Engineer: The target is ATP synthase epsilon chain 2 from Ralstonia nicotianae: MPLLTVDVVTAEERLYQGTAKFVVVPGTEGELGILPGHEPLLTRLRPGTVRVTLENDDEVILFVAGGFAHILPQEVILLADTAVRARDLDEAKAQQARKAAEELLQNSRSKIDYARAQAELAEAVAQLAAIERARRRRR

The starting nanobody, numbered sequentially along its chain, is: EVQLVESGGGLVQPGRSLTLSCAASGFPISSYLMGWYRQAPGKQRELVAAISGSETDYADSVKGRFTISRDNAKNSIYLQMNSLRPEDTALYYCAAYSSSRSSRYWGQGTQVTVSS

In silico complex, binder last:
Amino acid sequence: MPLLTVDVVTAEERLYQGTAKFVVVPGTEGELGILPGHEPLLTRLRPGTVRVTLENDDEVILFVAGGFAHILPQEVILLADTAVRARDLDEAKAQQARKAAEELLQNSRSKIDYARAQAELAEAVAQLAAIERARRRRR
Amino acid sequence: EVQLVESGGGLVQPGRSLTLSCAASGFPISSYLMGWYRQAPGKQRELVAAISGSETDYADSVKGRFTISRDNAKNSIYLQMNSLRPEDTALYYCAAYSSSRSSRYWGQGTQVTVSS
Repeated sequence: MPLLTVDVVTAEERLYQGTAKFVVVPGTEGELGILPGHEPLLTRLRPGTVRVTLENDDEVILFVAGGFAHILPQEVILLADTAVRARDLDEAKAQQARKAAEELLQNSRSKIDYARAQAELAEAVAQLAAIERARRRRR
Repeated sequence: EVQLVESGGGLVQPGRSLTLSCAASGFPISSYLMGWYRQAPGKQRELVAAISGSETDYADSVKGRFTISRDNAKNSIYLQMNSLRPEDTALYYCAAYSSSRSSRYWGQGTQVTVSS
């Protein structure tokens, strides 16, 4: 059975290493599903959920705040700006960040402030989604 | 042993260009995923550009203005930065990653300041 080596790495540490039969990453154009044998690809990530399906069908759920995915036929490396296992995310802080970003959008004084607030909102929403998925897929 | 040494940073006016260099020693860069990160004051370090084999990609904020390249014979990567803006001001780091060695290497960084 073909498998992928999966690494999730930030500037400061390796958050996850394992083997998987399938990986879904949050590409800028939508979710990208990666099976063993995928053509080499280096692509940008948006804030979102990474799902790693293990050989036994268990799932590991992570949040990434953006970065790059380096895909090879037997390997997936995620170079993340920030990454956290979903079980380690703080829902209260994520709800606070969402509310703060929504307030900034309402009070934006410039195009740059508006764009920054939208990015903060997208990150908070993605963190909350990762928490929700991890709770539903407890194993 | 393993070293990454960045150079080429400096103070430049908005709209100008700079080229950063990163010389690697102790390992062949052709076997690694290479990249440039930057860290602005008060911000987290962010990935700006990456190169592996013939594949490259860029952060949206620099796409069209920055170009990453490499020279395997000199064991070096480069970042051509055009149309520089004040928001590009940061400490720029070269990085290398190999999953088989479970290792990430960093340089000490080179400062780029874009100011009138």

Analyst: Every structure and outcome here is a model's prediction, untested by experiment.

Engineer: Does changing the binder's S to R at position 30, S to N at 31 and S to G at 102 improve affinity?

Analyst: No, predicted affinity is steady, so the starting design stays the reference. Positions 30 and 31, in CDR1, make no lasting contact either way. In CDR3, G102 gives up serine's side-chain contacts with target R14 but keeps the backbone hydrogen bond.

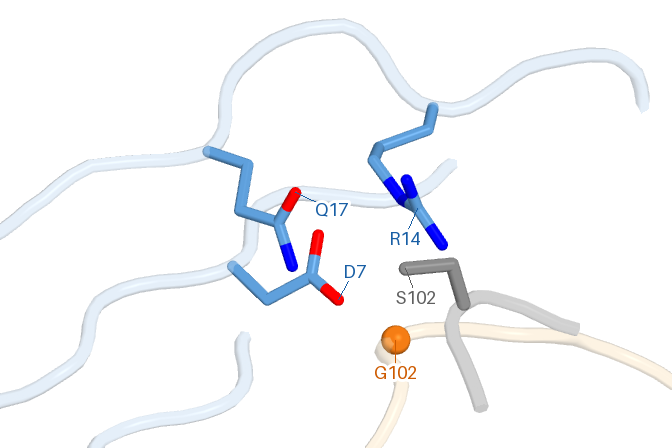
S to G at 102 near target R14, with the old side chain gray, the new orange and target residues blue. Dashes in these pictures mark polar contacts in a single prediction; the text goes by what most predictions agree on, which may be fewer bonds.

Engineer: Do E to L at 55, Y to H at 97 and S to A at 99 reduce the binder's hold?

Analyst: No, the modelled hold becomes far firmer, and this is the new reference. In CDR2, L55 covers target P40, L41 and L42, where glutamate met only L42, so this patch probably prefers a nonpolar partner. In CDR3, A99 trades a hydrogen bond to target E75 for packing against D7, E75 and I77. H97 keeps tyrosine's contacts with target D7, V9 and I77. No single change can take the credit.

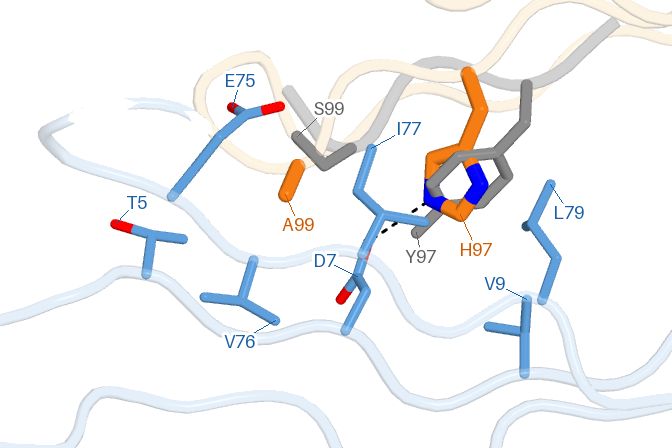
Y to H at 97 and S to A at 99, with target D7, V9, E75 and I77.

Engineer: Is the variant with A to I at 59 tighter or looser than the reference?

Analyst: Slightly tighter in the prediction, and it becomes the reference. Alanine only grazes target R44 and F68, while the longer isoleucine rests against F68, a plausible hydrophobic gain.

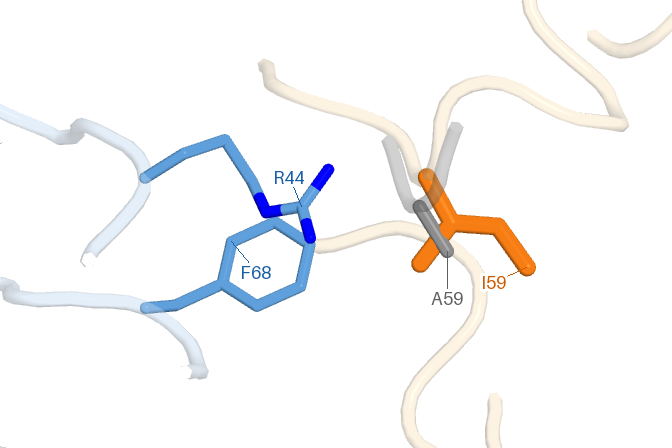
A to I at 59, beside target R44 and F68.

Engineer: Do S to D at 31, I to A at 59 and R to L at 101 leave binding unchanged?

Analyst: No, computed binding goes down, so the reference stands. Positions 31 and 101 still have no stable partner. Position 59 loses its packing against target F68, and target R44 loses binder D57's packing while binder K63 brings a like charge close.

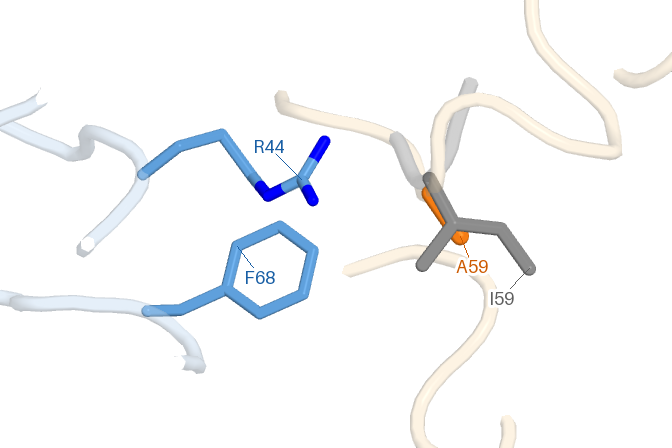
I to A at 59, beside target R44 and F68.

Engineer: Verdict on S to Y at 52 with I to Y at 59?

Analyst: Predicted to be detrimental. Y52 reaches target L72 but forfeits serine's hydrogen bond to target H70. Y59 adds contacts with target R44 and D81, while binder K63 again nears R44. The lost bond or the repulsion may outweigh the extra packing.

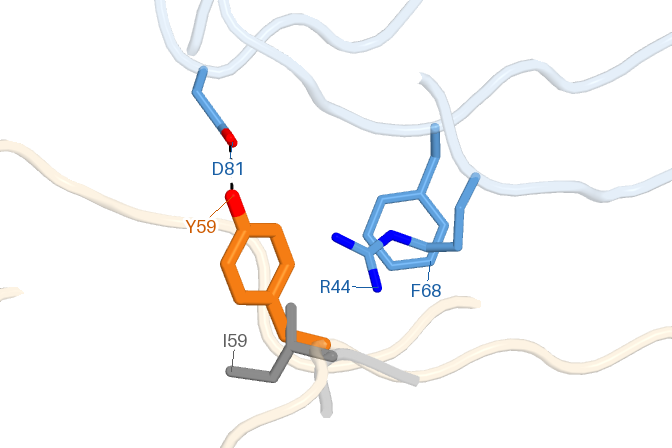
I to Y at 59, with target R44, F68 and D81.

Engineer: What happens to binding with D to E at 57 and S to A at 103?

Analyst: It improves slightly in the model, and both changes enter the reference. The longer E57 keeps target L42, R44 and F68 and adds T43, while binder A50 gains target F68. Position 103 has no persistent contact either way, though this round cannot separate the two changes.

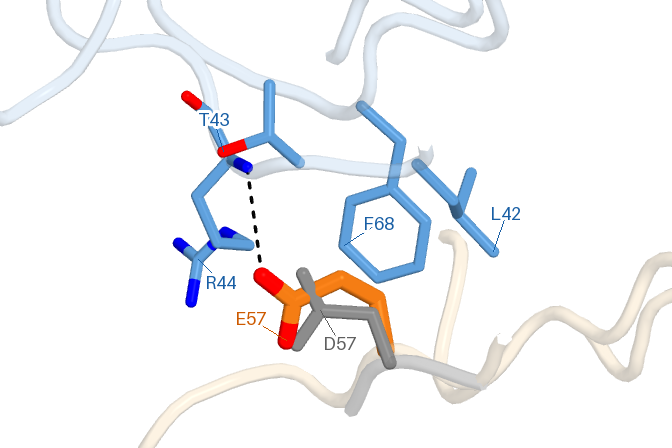
D to E at 57, among target L42, T43, R44 and F68.

Engineer: Does affinity improve with E to D at 57, I to A at 59 and A to S at 99?

Analyst: No, predicted affinity drops sharply. D57 lets go of target T43, and A59 hardly reaches target F68. S99 retains only target I77, losing alanine's packing against D7 and E75 and its backbone bond to E75. The losses may compound.

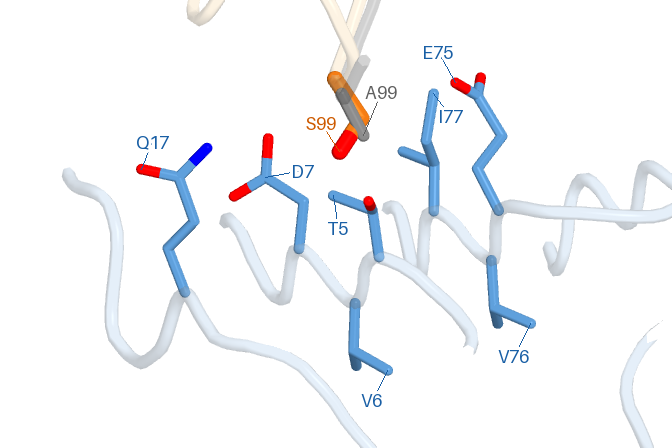
A to S at 99, with target D7, E75 and I77.

Engineer: Does A to N at 99 alone weaken the hold?

Analyst: Yes, the modelled hold is reduced. Asparagine forms hydrogen bonds to target T5 but abandons E75, and binder D60 loses its salt bridge to target R44. I infer that a small nonpolar side chain seats this loop better.

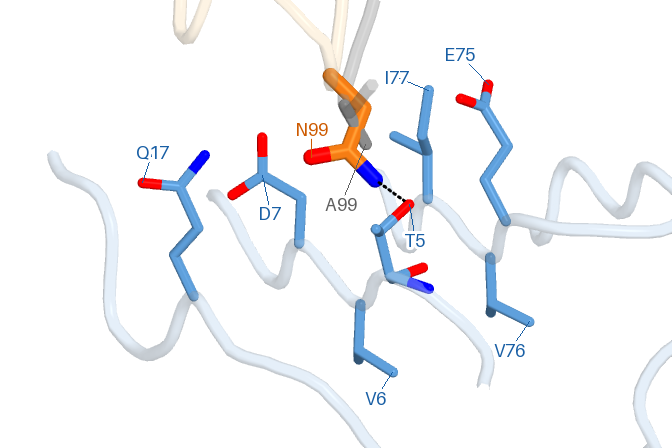
A to N at 99, with target T5, D7, E75 and I77.

Engineer: Tighter or looser with E to D at 57 and H to Y at 97?

Analyst: Far looser, by prediction. D57 swaps packing against target R44 for a bond to its backbone. Y97 still hydrogen-bonds to target D7, but its packing moves from D7 to L79. Binder L33 loses target I77, and binder Y37 and R45 lose target A11, so the larger ring may unsettle its neighbours.

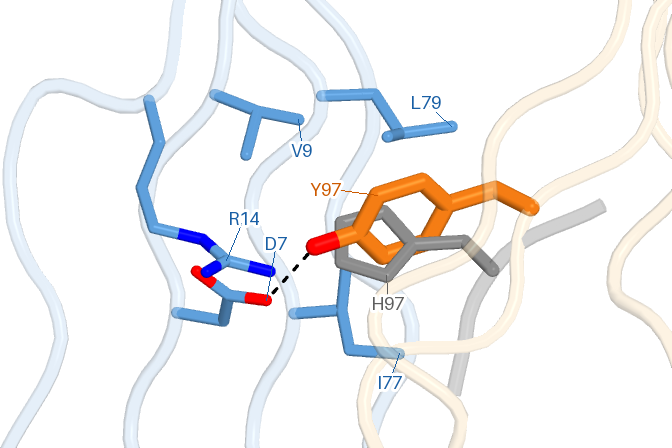
H to Y at 97, with target D7, V9, I77 and L79.

Engineer: Does H to R at 97 leave binding as it is?

Analyst: No, computed binding falls. Arginine might seem a natural partner for target D7, yet it loses histidine's hydrogen bond there and keeps only target V9. Fit apparently matters more than opposite charge.

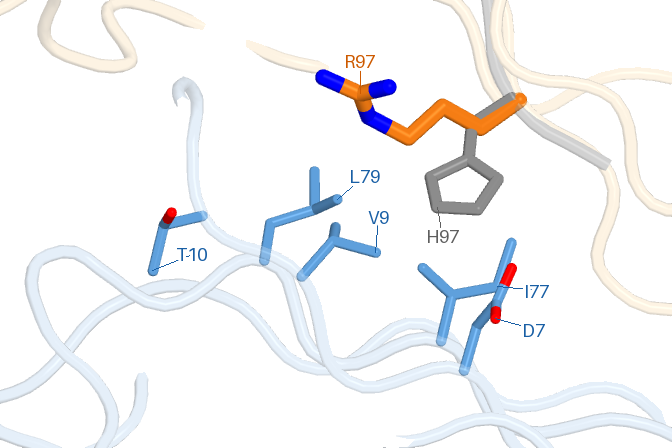
H to R at 97, with target D7, V9 and I77.

Engineer: Verdict on E to D at 57 by itself?

Analyst: Neutral in the prediction, so E57 stays. Aspartate misses target T43 but retains L42, R44 and F68. That points to Y97, or the pairing, as the source of the large drop when those changes come together.

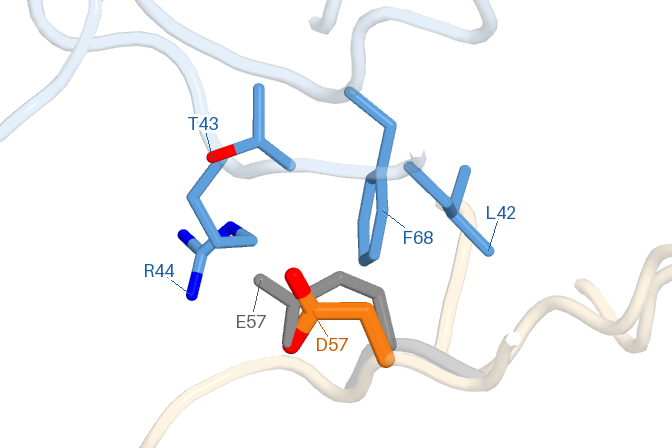
E to D at 57, among target L42, T43, R44 and F68.

Engineer: What happens if we go with E to Y at 57 and H to I at 97?

Analyst: Predicted binding gets far weaker, and the nanobody shifts on the target. Y57 hydrogen-bonds to target R44 but leaves T43 and F68. I97, whose side chain cannot hydrogen-bond, loses target D7 and V9 and lies against I77 and L79. Either change could be responsible.

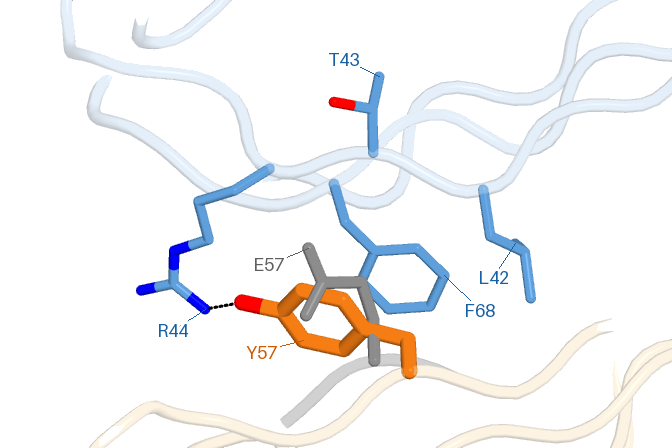
E to Y at 57, among target L42, T43, R44 and F68.

Engineer: Does I to A at 59 on its own improve affinity?

Analyst: No, computed affinity is steady, and I59 stays. Packing against target F68 fades, while binder L33 gains target L42 and binder Q44 bonds to the backbone of target D81. Given its slight earlier gain, isoleucine's advantage looks marginal.

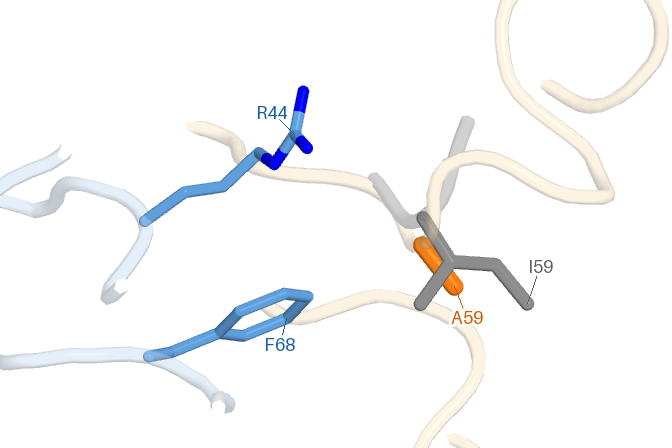
I to A at 59, beside target R44 and F68.

Engineer: Do S to T at 52, T to Y at 56 and E to D at 57 reduce the hold?

Analyst: Yes, the predicted hold is reduced. T52 keeps the bond to target H70 and adds L42, which position 56 only brushes either way. D57 loses target L42 and T43, and binder L55 loses target P40, perhaps because added bulk displaces CDR2.

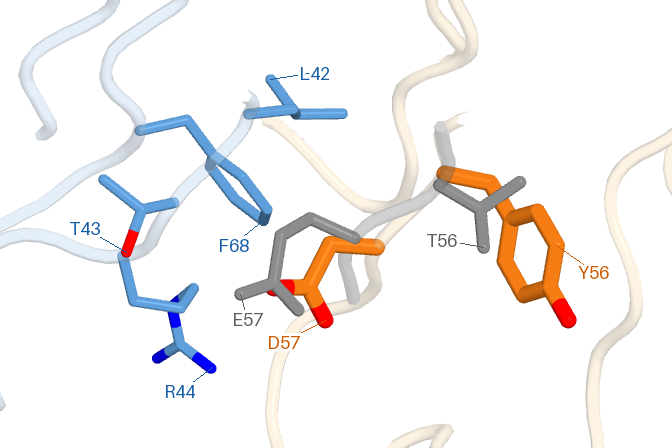
E to D at 57 and T to Y at 56, with target L42, T43, R44 and F68.

Engineer: Against the reference, is H to E at 97 with S to G at 102 tighter or looser?

Analyst: Looser, as modelled. E97 replaces the hydrogen bond to target D7 with a nearby negative charge, and G102 loses serine's bond to target Q17. Repulsion is a likely contributor, though it isn't isolated.

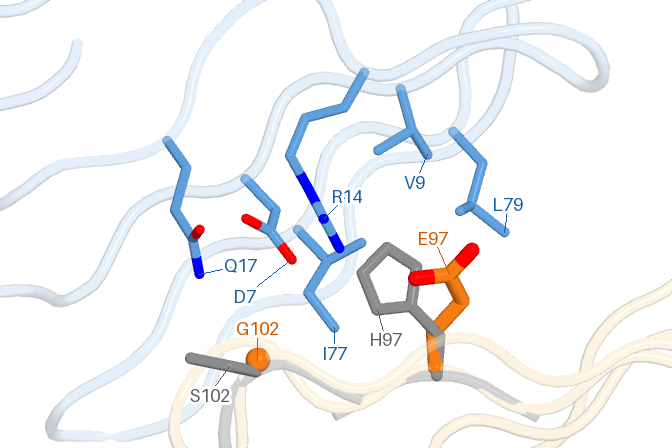
H to E at 97 and S to G at 102, with target D7, Q17 and L79.

Engineer: Is binding unchanged by L to P at 33 and S to N at 100?

Analyst: No, predicted binding falls steeply. In CDR1, P33 keeps target H70 and I77 but loses L79, and binder S52 parts from target H70. N100 keeps a side-chain bond to target E75 but loses the backbone one. Proline may distort the local backbone, but both changes are suspects.

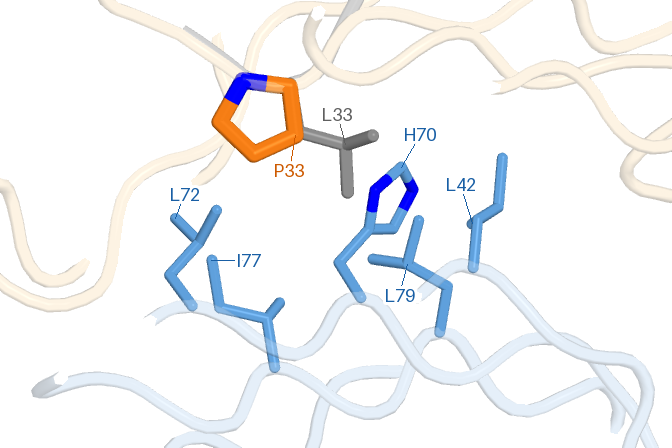
L to P at 33, with target H70, I77 and L79.

Engineer: Verdict on I to A at 59 with H to Y at 97?

Analyst: Detrimental in the model. A59 only skims target F68. Y97 matches histidine's contacts, so those don't explain the result. Elsewhere, binder Y58 and D60 lose their bonds to target R44, and binder L33 again loses target I77. Since A59 alone is neutral, tyrosine is the likelier cause.

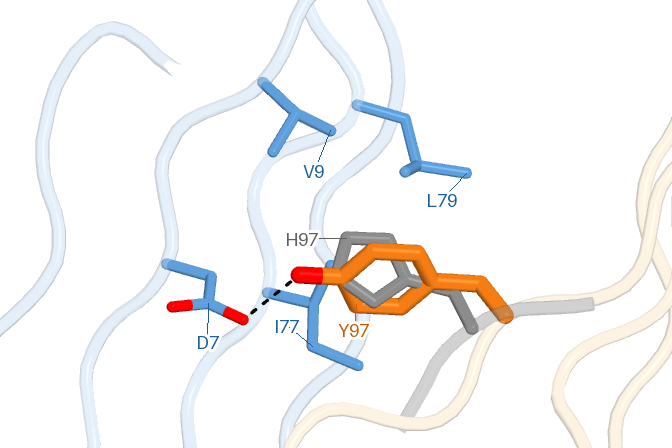
H to Y at 97, with target D7, V9, I77 and L79.

Engineer: Which design comes out best?

Analyst: The one carrying L55, E57, I59, H97, A99 and A103, which has a confidently modelled interface and is predicted to bind far better than the start: EVQLVESGGGLVQPGRSLTLSCAASGFPISSYLMGWYRQAPGKQRELVAAISGSLTEYIDSVKGRFTISRDNAKNSIYLQMNSLRPEDTALYYCAAHSASRSARYWGQGTQVTVSS

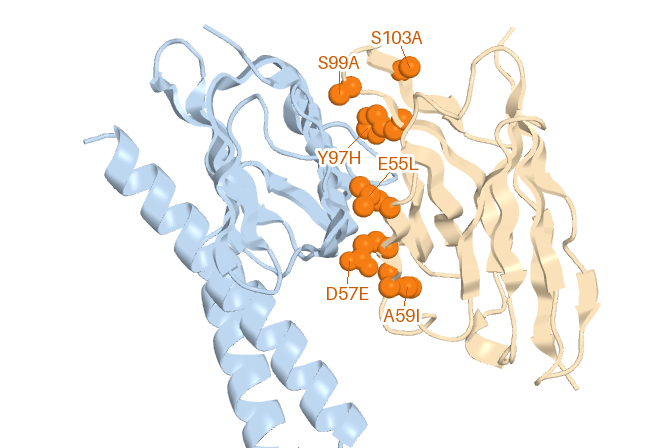
The final complex, with the target pale blue, the binder pale orange and side chains that differ from the start as orange spheres.

Engineer: What does this target want from a binder?

Analyst: The predictions favor a close fit against the target strands bearing D7, V9, E75 and I77. The clearest preferences are histidine at binder position 97, which both packs and hydrogen-bonds, and a small alanine at 99. Grouped changes also support leucine at 55 over target P40 to L42, leucine at 33 against target I77 and L79, and serines at 52 and 100 bonding to target H70 and E75, respectively. Near target R44 and F68, either acidic residue serves at binder position 57, and isoleucine at 59 helps slightly at most.

The predictions disfavor arginine at 97 and asparagine at 99. From combined changes only, they also caution against tyrosine, isoleucine or glutamate at 97, proline at 33 and extra tyrosines in CDR2.